Replacements in a minibinder against a bacterial redox protein

The target is a bacterial redox protein with the sequence: MATVTAKYLGDLRVECTHVASGTKLVSDAPVDNNGKGEAFSPTDLCVTALASCAMTIIGIYGKMHNVDVVGTEIEVAKTMSANPRRIGKIEVTFIMPDREYTDKQKTMIERAAHTCPVHLSLHPDVEQVFTFKWAN

The starting minibinder is: GFLEELEELLRQRKNGEISLDETLTRGMSLYLYYQQEIAQNAPGGERERLQQQVFDEFKDFMEIVDDEYERLN

Here is the predicted structure of the unmutated complex.
């Protein structure tokens, strides 16, 4: 029934298991919260989930239309807000492969990215900015 | 089923009940839902066939939505 189980390992580290696959990850507090900075922090996982989710939807679009998006590189910038401490802004930059894409393809890829469930699930006060760098 | 739900979204769009952006978003949400349901619950040996059927139906839906975006631009 559980999607994920987790175990506190001490030292502000948490081991998470994806139940269906057995795949594991470990989160670590950021250095400014007395973490070691040796793994993803919880808010890093959150912003990574947004980028990964949007890219998955772009991949679905590409498969449906035979548009090759393999090799897309993604950079994510996380900006924290205060009072309370929370994610305030997530900037996701998609560095698209060195290929020619038509204007239609570019437009639909950018629109498709905004349909992803993580984008739709974040608190509306979190600013989400998707930027695409096209070679052509 | 999935096709009937997509057709209802297109009807709502045609009647002005939802925006084109909302049509796209709800359509993608339905697609992801049905693909997950098939992955978890499909009868033995049917998973790939049912997933392909859902994929093909959504592809047709996306072509309709893409075409409407082009007409608006």
């Amino acid at each position: 029934m559980a999607t994920v189980t987790a175990k506190y390992l001490g030292d502000l580290r948490v081991e998470c298991t994806h139940v269906a696959s057995g795949t594991k990850l470990v989160s670590d507090a950021p250095v400014d919260n007395n973490g070691k900075g040796e793994a993803f922090s919880p808010t890093d996982l959150c912003v990574t989930a947004l980028a990964s989710c949007a890219m998955t939807i772009i991949g679905i679009y590409g498969k449906m239309h035979n548009v090759d998006v393999v090799g897309t590189e993604i950079e994510v910038a996380k900006t924290m807000s205060a009072n309370p401490r929370r994610i305030g802004k997530i900037e996701v930059t998609f560095i698209m492969p060195d290929r020619e894409y038509t204007d239609k393809q570019k437009t639909m890829i950018e629109r498709a990215a905004h349909t992803c469930p993580v984008h739709l699930s974040l608190h509306p006060d979190v600013e989400q900015v998707f930027t695409f760098k096209w070679a052509n | 089923g999935f096709l009937e739900e997509l057709e209802e979204l297109l009807r709502q769009r045609k009647n002005g009940e939802i925006s084109l952006d909302e049509t796209l978003t709800r359509g993608m949400s339905l697609y992801l839902y049905y693909q997950q349901e098939i992955a978890q619950n499909a009868p033995g040996g049917e998973r790939e066939r049912l997933q392909q059927q859902v994929f093909d139906e959504f592809k047709d839906f996306m072509e309709i939505v893409d075409d409407e975006y082009e007409r608006l631009n």

Nothing here rests on a binding measurement; structures and outcomes alike are computed.

1. F55Q+F58V+Y69Q comes out behind the starting design, our first reference, in the prediction. In the reference, binder Phe55 lies against target Lys63 and Met64, Phe58 against Met64, and Tyr69 against Met108 and Arg111. The variant cannot be placed reliably on the target, plausibly because losing three aromatic rings leaves too little surface to cover those methionines.

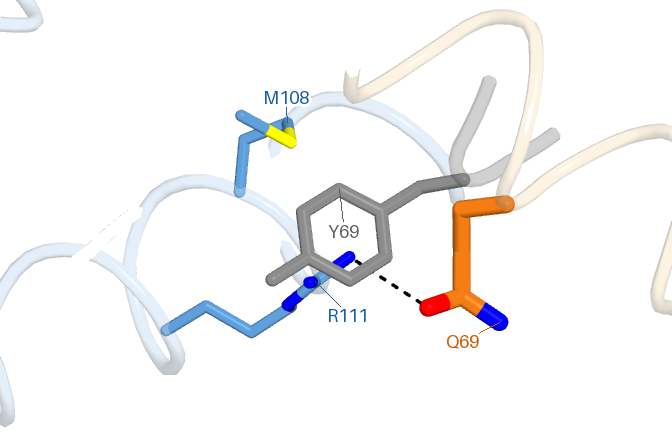
Y69Q beside target Met108 and Arg111, with the old side chain gray, the new one orange and target residues blue. Here and below, any dashes link polar atoms that lie close in one sampled model; a bond that most other predictions lack is treated as absent in the text.

2. M28N+D60E is inferior by the score. Binder Met28, on helix 2, rests against target Ile57 and Thr115, while binder Asp60 has no lasting partner. No dependable complex emerges, but putting a short, polar asparagine into a largely nonpolar contact is the likelier cause.

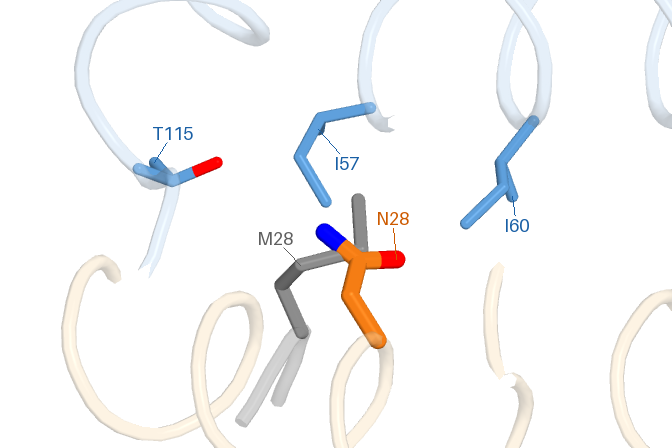
M28N with target Ile57, Ile60 and Thr115.

3. M28S+F58V+Y69V also falls behind in the prediction. All three replacements shrink side chains that reach the target, at Ile57 and Thr115, at Met64, and at Met108 and Arg111 respectively. The variant's placement is uncertain, so lost packing is only an inference.

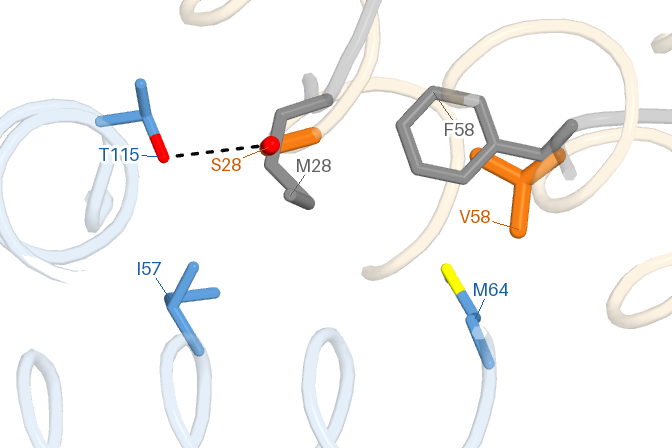
M28S+F58V with target Ile57, Met64 and Thr115.

4. F58M+M62T comes out ahead in the prediction and becomes the reference. On binder helix 3, Met58 keeps the contact that phenylalanine makes with target Met64. Binder Thr62 still meets target Tyr61 and adds a hydrogen bond to target His65, although binder Asp66 stops packing against target Lys104. A small hydroxyl side chain may suit these polar rings, but the two replacements share the credit.

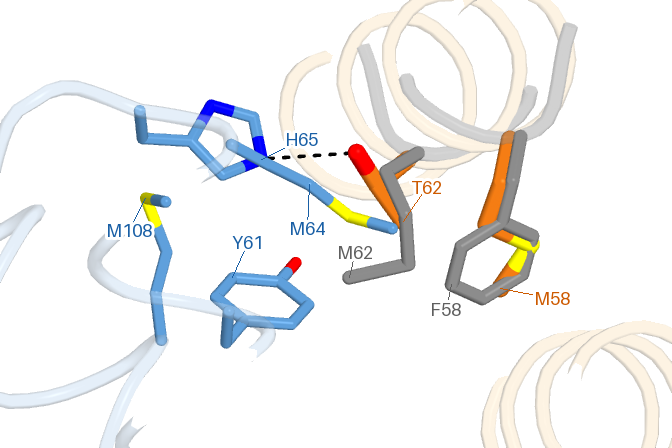
F58M+M62T among target Tyr61, Met64, His65 and Met108.

5. K59V+E70Y is about level by the score, so the reference stays. Valine leans on target Met64 as binder Lys59 does, and Tyr70 keeps the contact with target Lys104 without glutamate's salt bridge. Elsewhere, binder Asp21 pairs with target Arg111 and binder Tyr69 reaches target Thr107, while binder Tyr31 leaves target Ile60. These gains and losses may cancel.

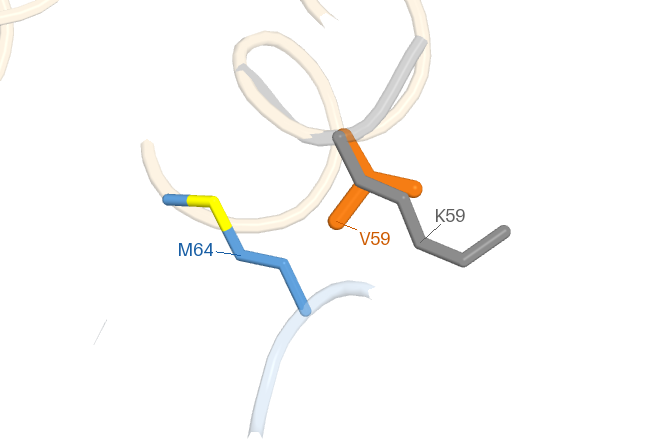
K59V next to target Met64.

6. With M28L+D67Y, the design is inferior by the score. Binder Leu28 retains methionine's partners, target Ile57 and Thr115. Binder Asp67, however, gives up its salt bridge to target Lys104, and the tyrosine finds no stable contact. The lost charge pair is the more visible explanation, though leucine's branched shape could also matter.

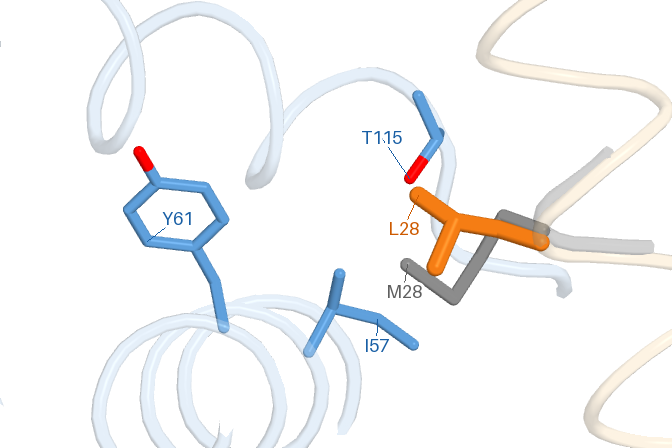
M28L with target Ile57, Tyr61 and Thr115.

7. S29V+T62Y+E70R comes out far behind in the prediction. Binder position 29 only grazes target Leu120 with either residue. Binder Tyr62 spreads over target Tyr61, Met64, His65 and Met108 but lacks threonine's hydrogen bond, and Arg70 swaps a salt bridge for a positive charge beside target Lys104. Binder Asp66 also turns from target Tyr61 to pair with that lysine. Repulsion and crowding could both outweigh the wider contact.

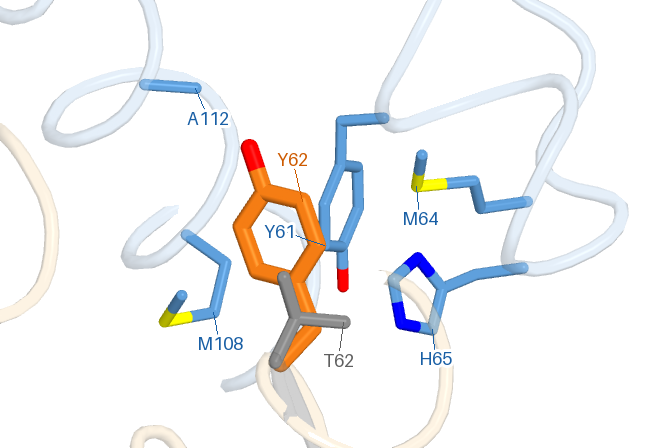
T62Y among target Tyr61, Met64, His65 and Met108.

8. By the score, T62V+Y69E is inferior. Valine is about threonine's size but has no hydroxyl, so it touches target His65 without a hydrogen bond. Target Tyr61 loses both its contact with this position and its hydrogen bond from binder Asp66. Binder Glu69 trades aromatic packing against target Arg111 for a salt bridge, which apparently does not compensate.

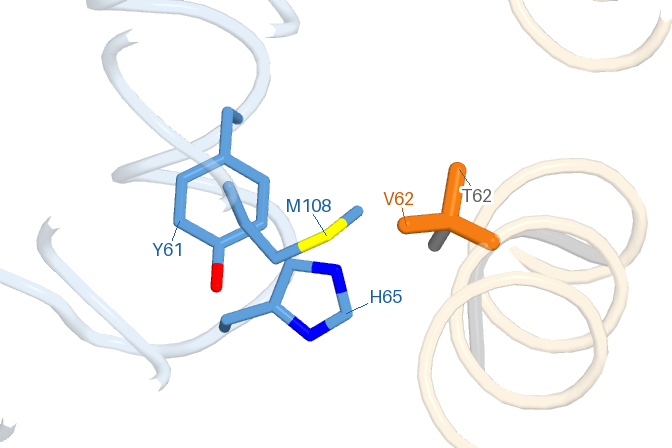
T62V with target Tyr61, His65 and Met108.

9. F55W+E70N roughly ties with the reference and is not kept. Binder Trp55 covers target Lys63 and Met64 as phenylalanine does, suggesting room for a larger ring. Binder Asn70 only brushes target Lys104, and a new salt bridge between binder Asp21 and target Arg111 may offset the one lost there.

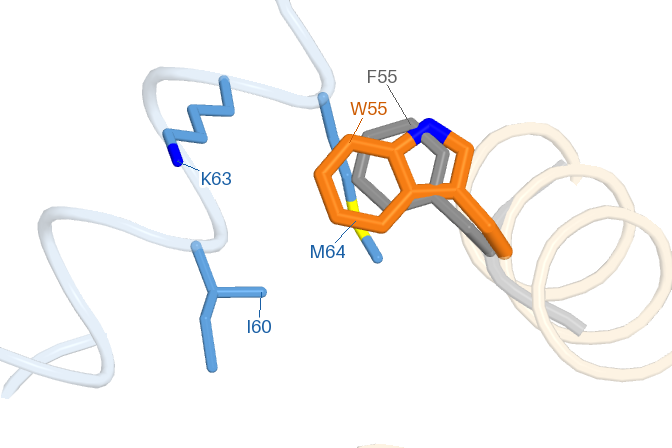
F55W beside target Ile60, Lys63 and Met64.

10. The prediction puts F55A+M58W+K59W far behind. In the reference, all three binder positions contact target Met64. Removing one ring and adding two bulky ones nearby probably spoils the fit around that methionine, but there is no trustworthy model of the complex to show how.

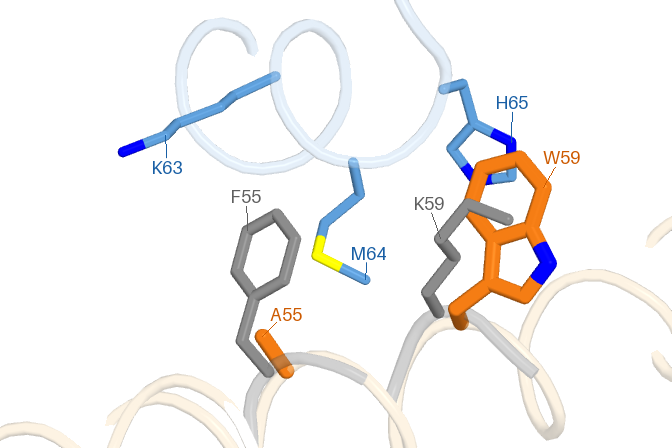
F55A+K59W with target Lys63, Met64 and His65.

11. L32Q+D60E+D66A is superior by the score, and all three replacements carry forward. Binder Ala66 loses aspartate's hydrogen bond to target Tyr61 but sits against target Lys104 as well as Met108. Binder Asp21, Leu24 and Glu63 gain contacts with target Arg111, Met108 and His65 respectively. Binder Gln32 has only a light hold on target Ile57, Ile60 and Pro117, and binder Glu60 has no steady partner. The small, uncharged residue at 66 therefore seems the likeliest contributor.

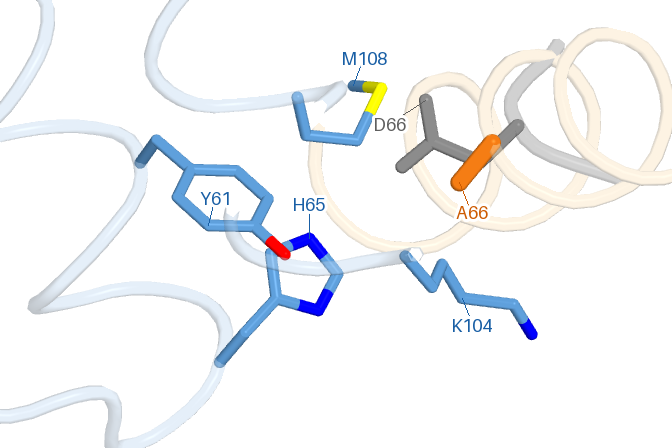
D66A among target Tyr61, His65, Lys104 and Met108.

12. E60D+A66G leaves the prediction essentially unchanged, and the reference stands. Binder position 60 remains unengaged, while Gly66 only skims target Lys104 and Met108. Binder Glu63 leaves target His65 and takes over from binder Glu70 in pairing with the lysine, and binder Tyr31 loses target Ile60. Alanine's methyl group appears dispensable.

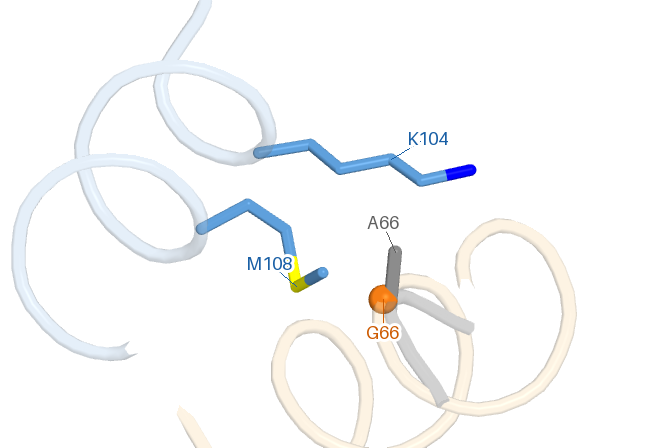
A66G next to target Lys104 and Met108.

13. L24A+F55T+D67Y proves far inferior by the score. Binder Leu24 fits against target Met108, Arg111 and Thr115, whereas alanine scarcely reaches the last two. Binder Thr55 keeps just a trace of contact with target Met64, and target Lys104 loses its salt bridges to binder positions 67 and 70. Three parts of the interface weaken in this round, so the cost cannot be assigned to one.

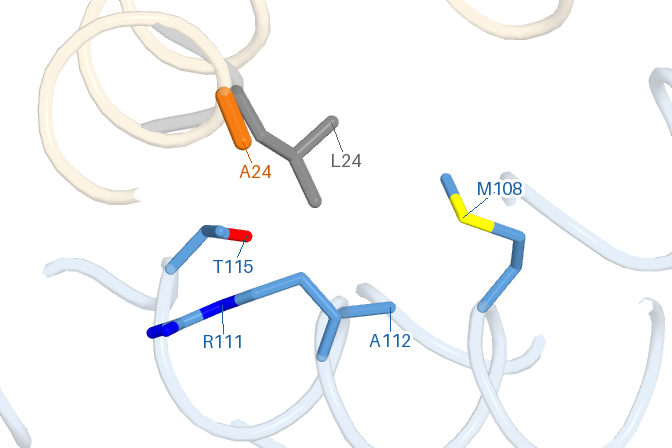
L24A with target Met108, Arg111, Ala112 and Thr115.

14. Q32L+A66G comes out ahead in the prediction and is the new reference. Binder Leu32 restores close nonpolar contact with target Ile57 and Pro117. Binder Gly66 again makes little contact, and binder Glu63 again replaces Glu70 as a partner of target Lys104. Since A66G is part of a tie in round 12, leucine probably supplies the gain, though that round also changes binder position 60.

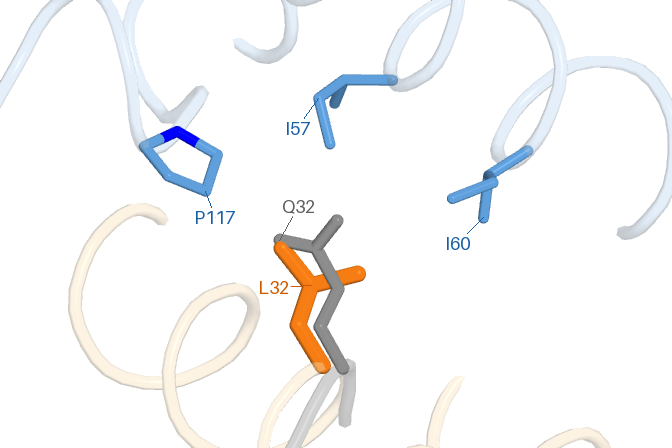
Q32L beside target Ile57, Ile60 and Pro117.

15. E63H+D67W is inferior to this reference by the score. Binder Glu63 and Asp67 both form salt bridges with target Lys104, while histidine and tryptophan make only glancing contact with it. The lysine seems better served by negative charge than by rings at these positions.

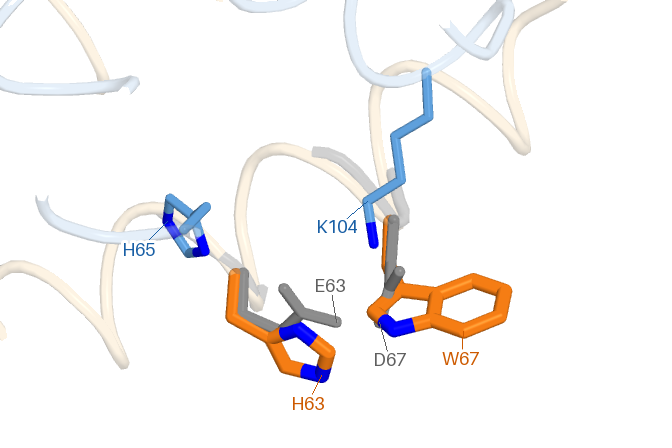
E63H+D67W with target His65 and Lys104.

16. M58G+K59G+Y69Q ends up behind in the prediction. The glycines hardly reach target Met64, and binder Gln69 keeps target Thr107 but loses Met108 and Arg111. Binder Met28 also slips off target Ile57. Reduced packing is a reasonable explanation, and adjacent glycines may destabilize helix 3 as well.

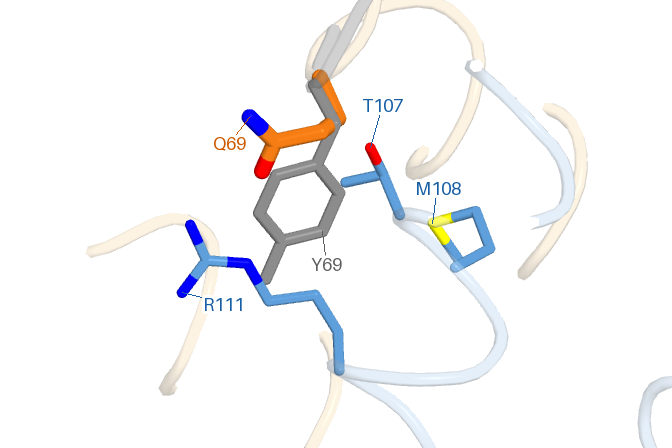
Y69Q with target Thr107, Met108 and Arg111.

17. For G66Y+Y69Q, the result is far inferior by the score. Binder Tyr66 contacts target Tyr61 and Met108 and hydrogen-bonds to the latter's backbone, while binder Gln69 hydrogen-bonds to target Arg111. Yet binder Leu24 loses target Met108 and Thr115, and binder Thr62 also loses Met108. A large ring in glycine's place may wedge the surfaces apart despite the new bonds.

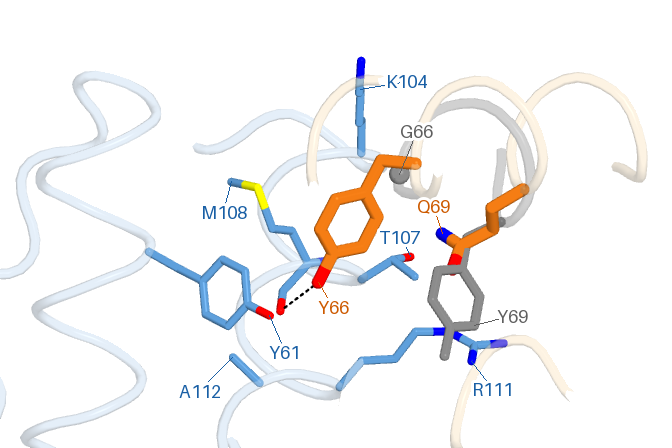
G66Y+Y69Q among target Tyr61, Thr107, Met108 and Arg111.

18. M28F+G66D comes out far behind in the prediction. Binder Phe28 keeps target Ile57 and Thr115, and binder Asp66 hydrogen-bonds to target Tyr61 while contacting Lys104 and Met108. Meanwhile, binder Thr62, Glu63 and Tyr69 lose their links to target Met108, Lys104 and Thr107 respectively. Added bulk at either site may shift helix 3. Earlier references carry Asp66, so the aspartate may not explain the whole drop.

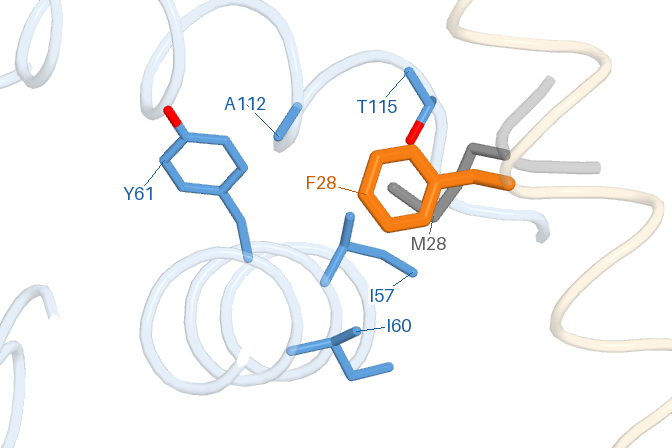
M28F with target Ile57, Ile60, Tyr61 and Thr115.

The best design overall is the reference from round 14, which differs from the start by F58M+D60E+M62T+D66G. It is far superior to the start by the score, and its interface is predicted with confidence.

Its sequence is: GFLEELEELLRQRKNGEISLDETLTRGMSLYLYYQQEIAQNAPGGERERLQQQVFDEMKEFTEIVGDEYERLN

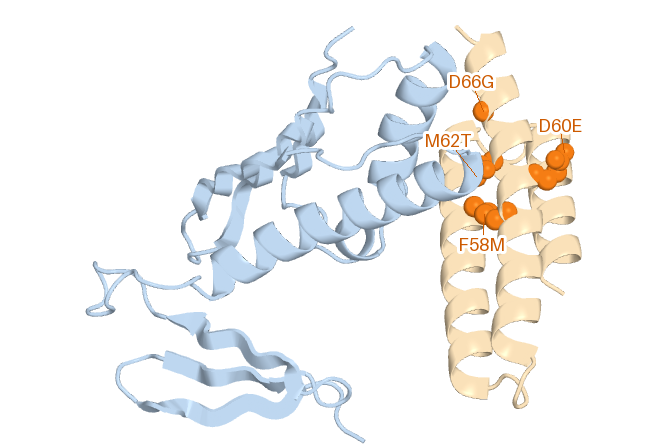
The whole final complex, with the target pale blue, the binder pale orange and side chains that differ from the start as orange spheres.

Because every round combines replacements, the preferences at individual positions are inferences. On binder helix 2, the predictions favor nonpolar side chains: Leu24 against target Met108, Arg111 and Thr115, Met28 against target Ile57 and Thr115, and Leu32 against target Ile57 and Pro117. Binder Asp21, Thr25 and Tyr31 also contact the target but are never varied.

On binder helix 3, they favor an aromatic residue at 55 and methionine at 58 around target Met64, threonine at 62 to hydrogen-bond with target His65, and tyrosine at 69 across target Thr107, Met108 and Arg111. They also favor glycine or alanine at binder position 66, and acidic residues at 63 and 67 facing target Lys104. Predicted binding tends to suffer when the large nonpolar side chains are cut back, when bulky rings occupy binder position 62 or 66, or when the binder removes both those acids or sets a positive charge beside target Lys104.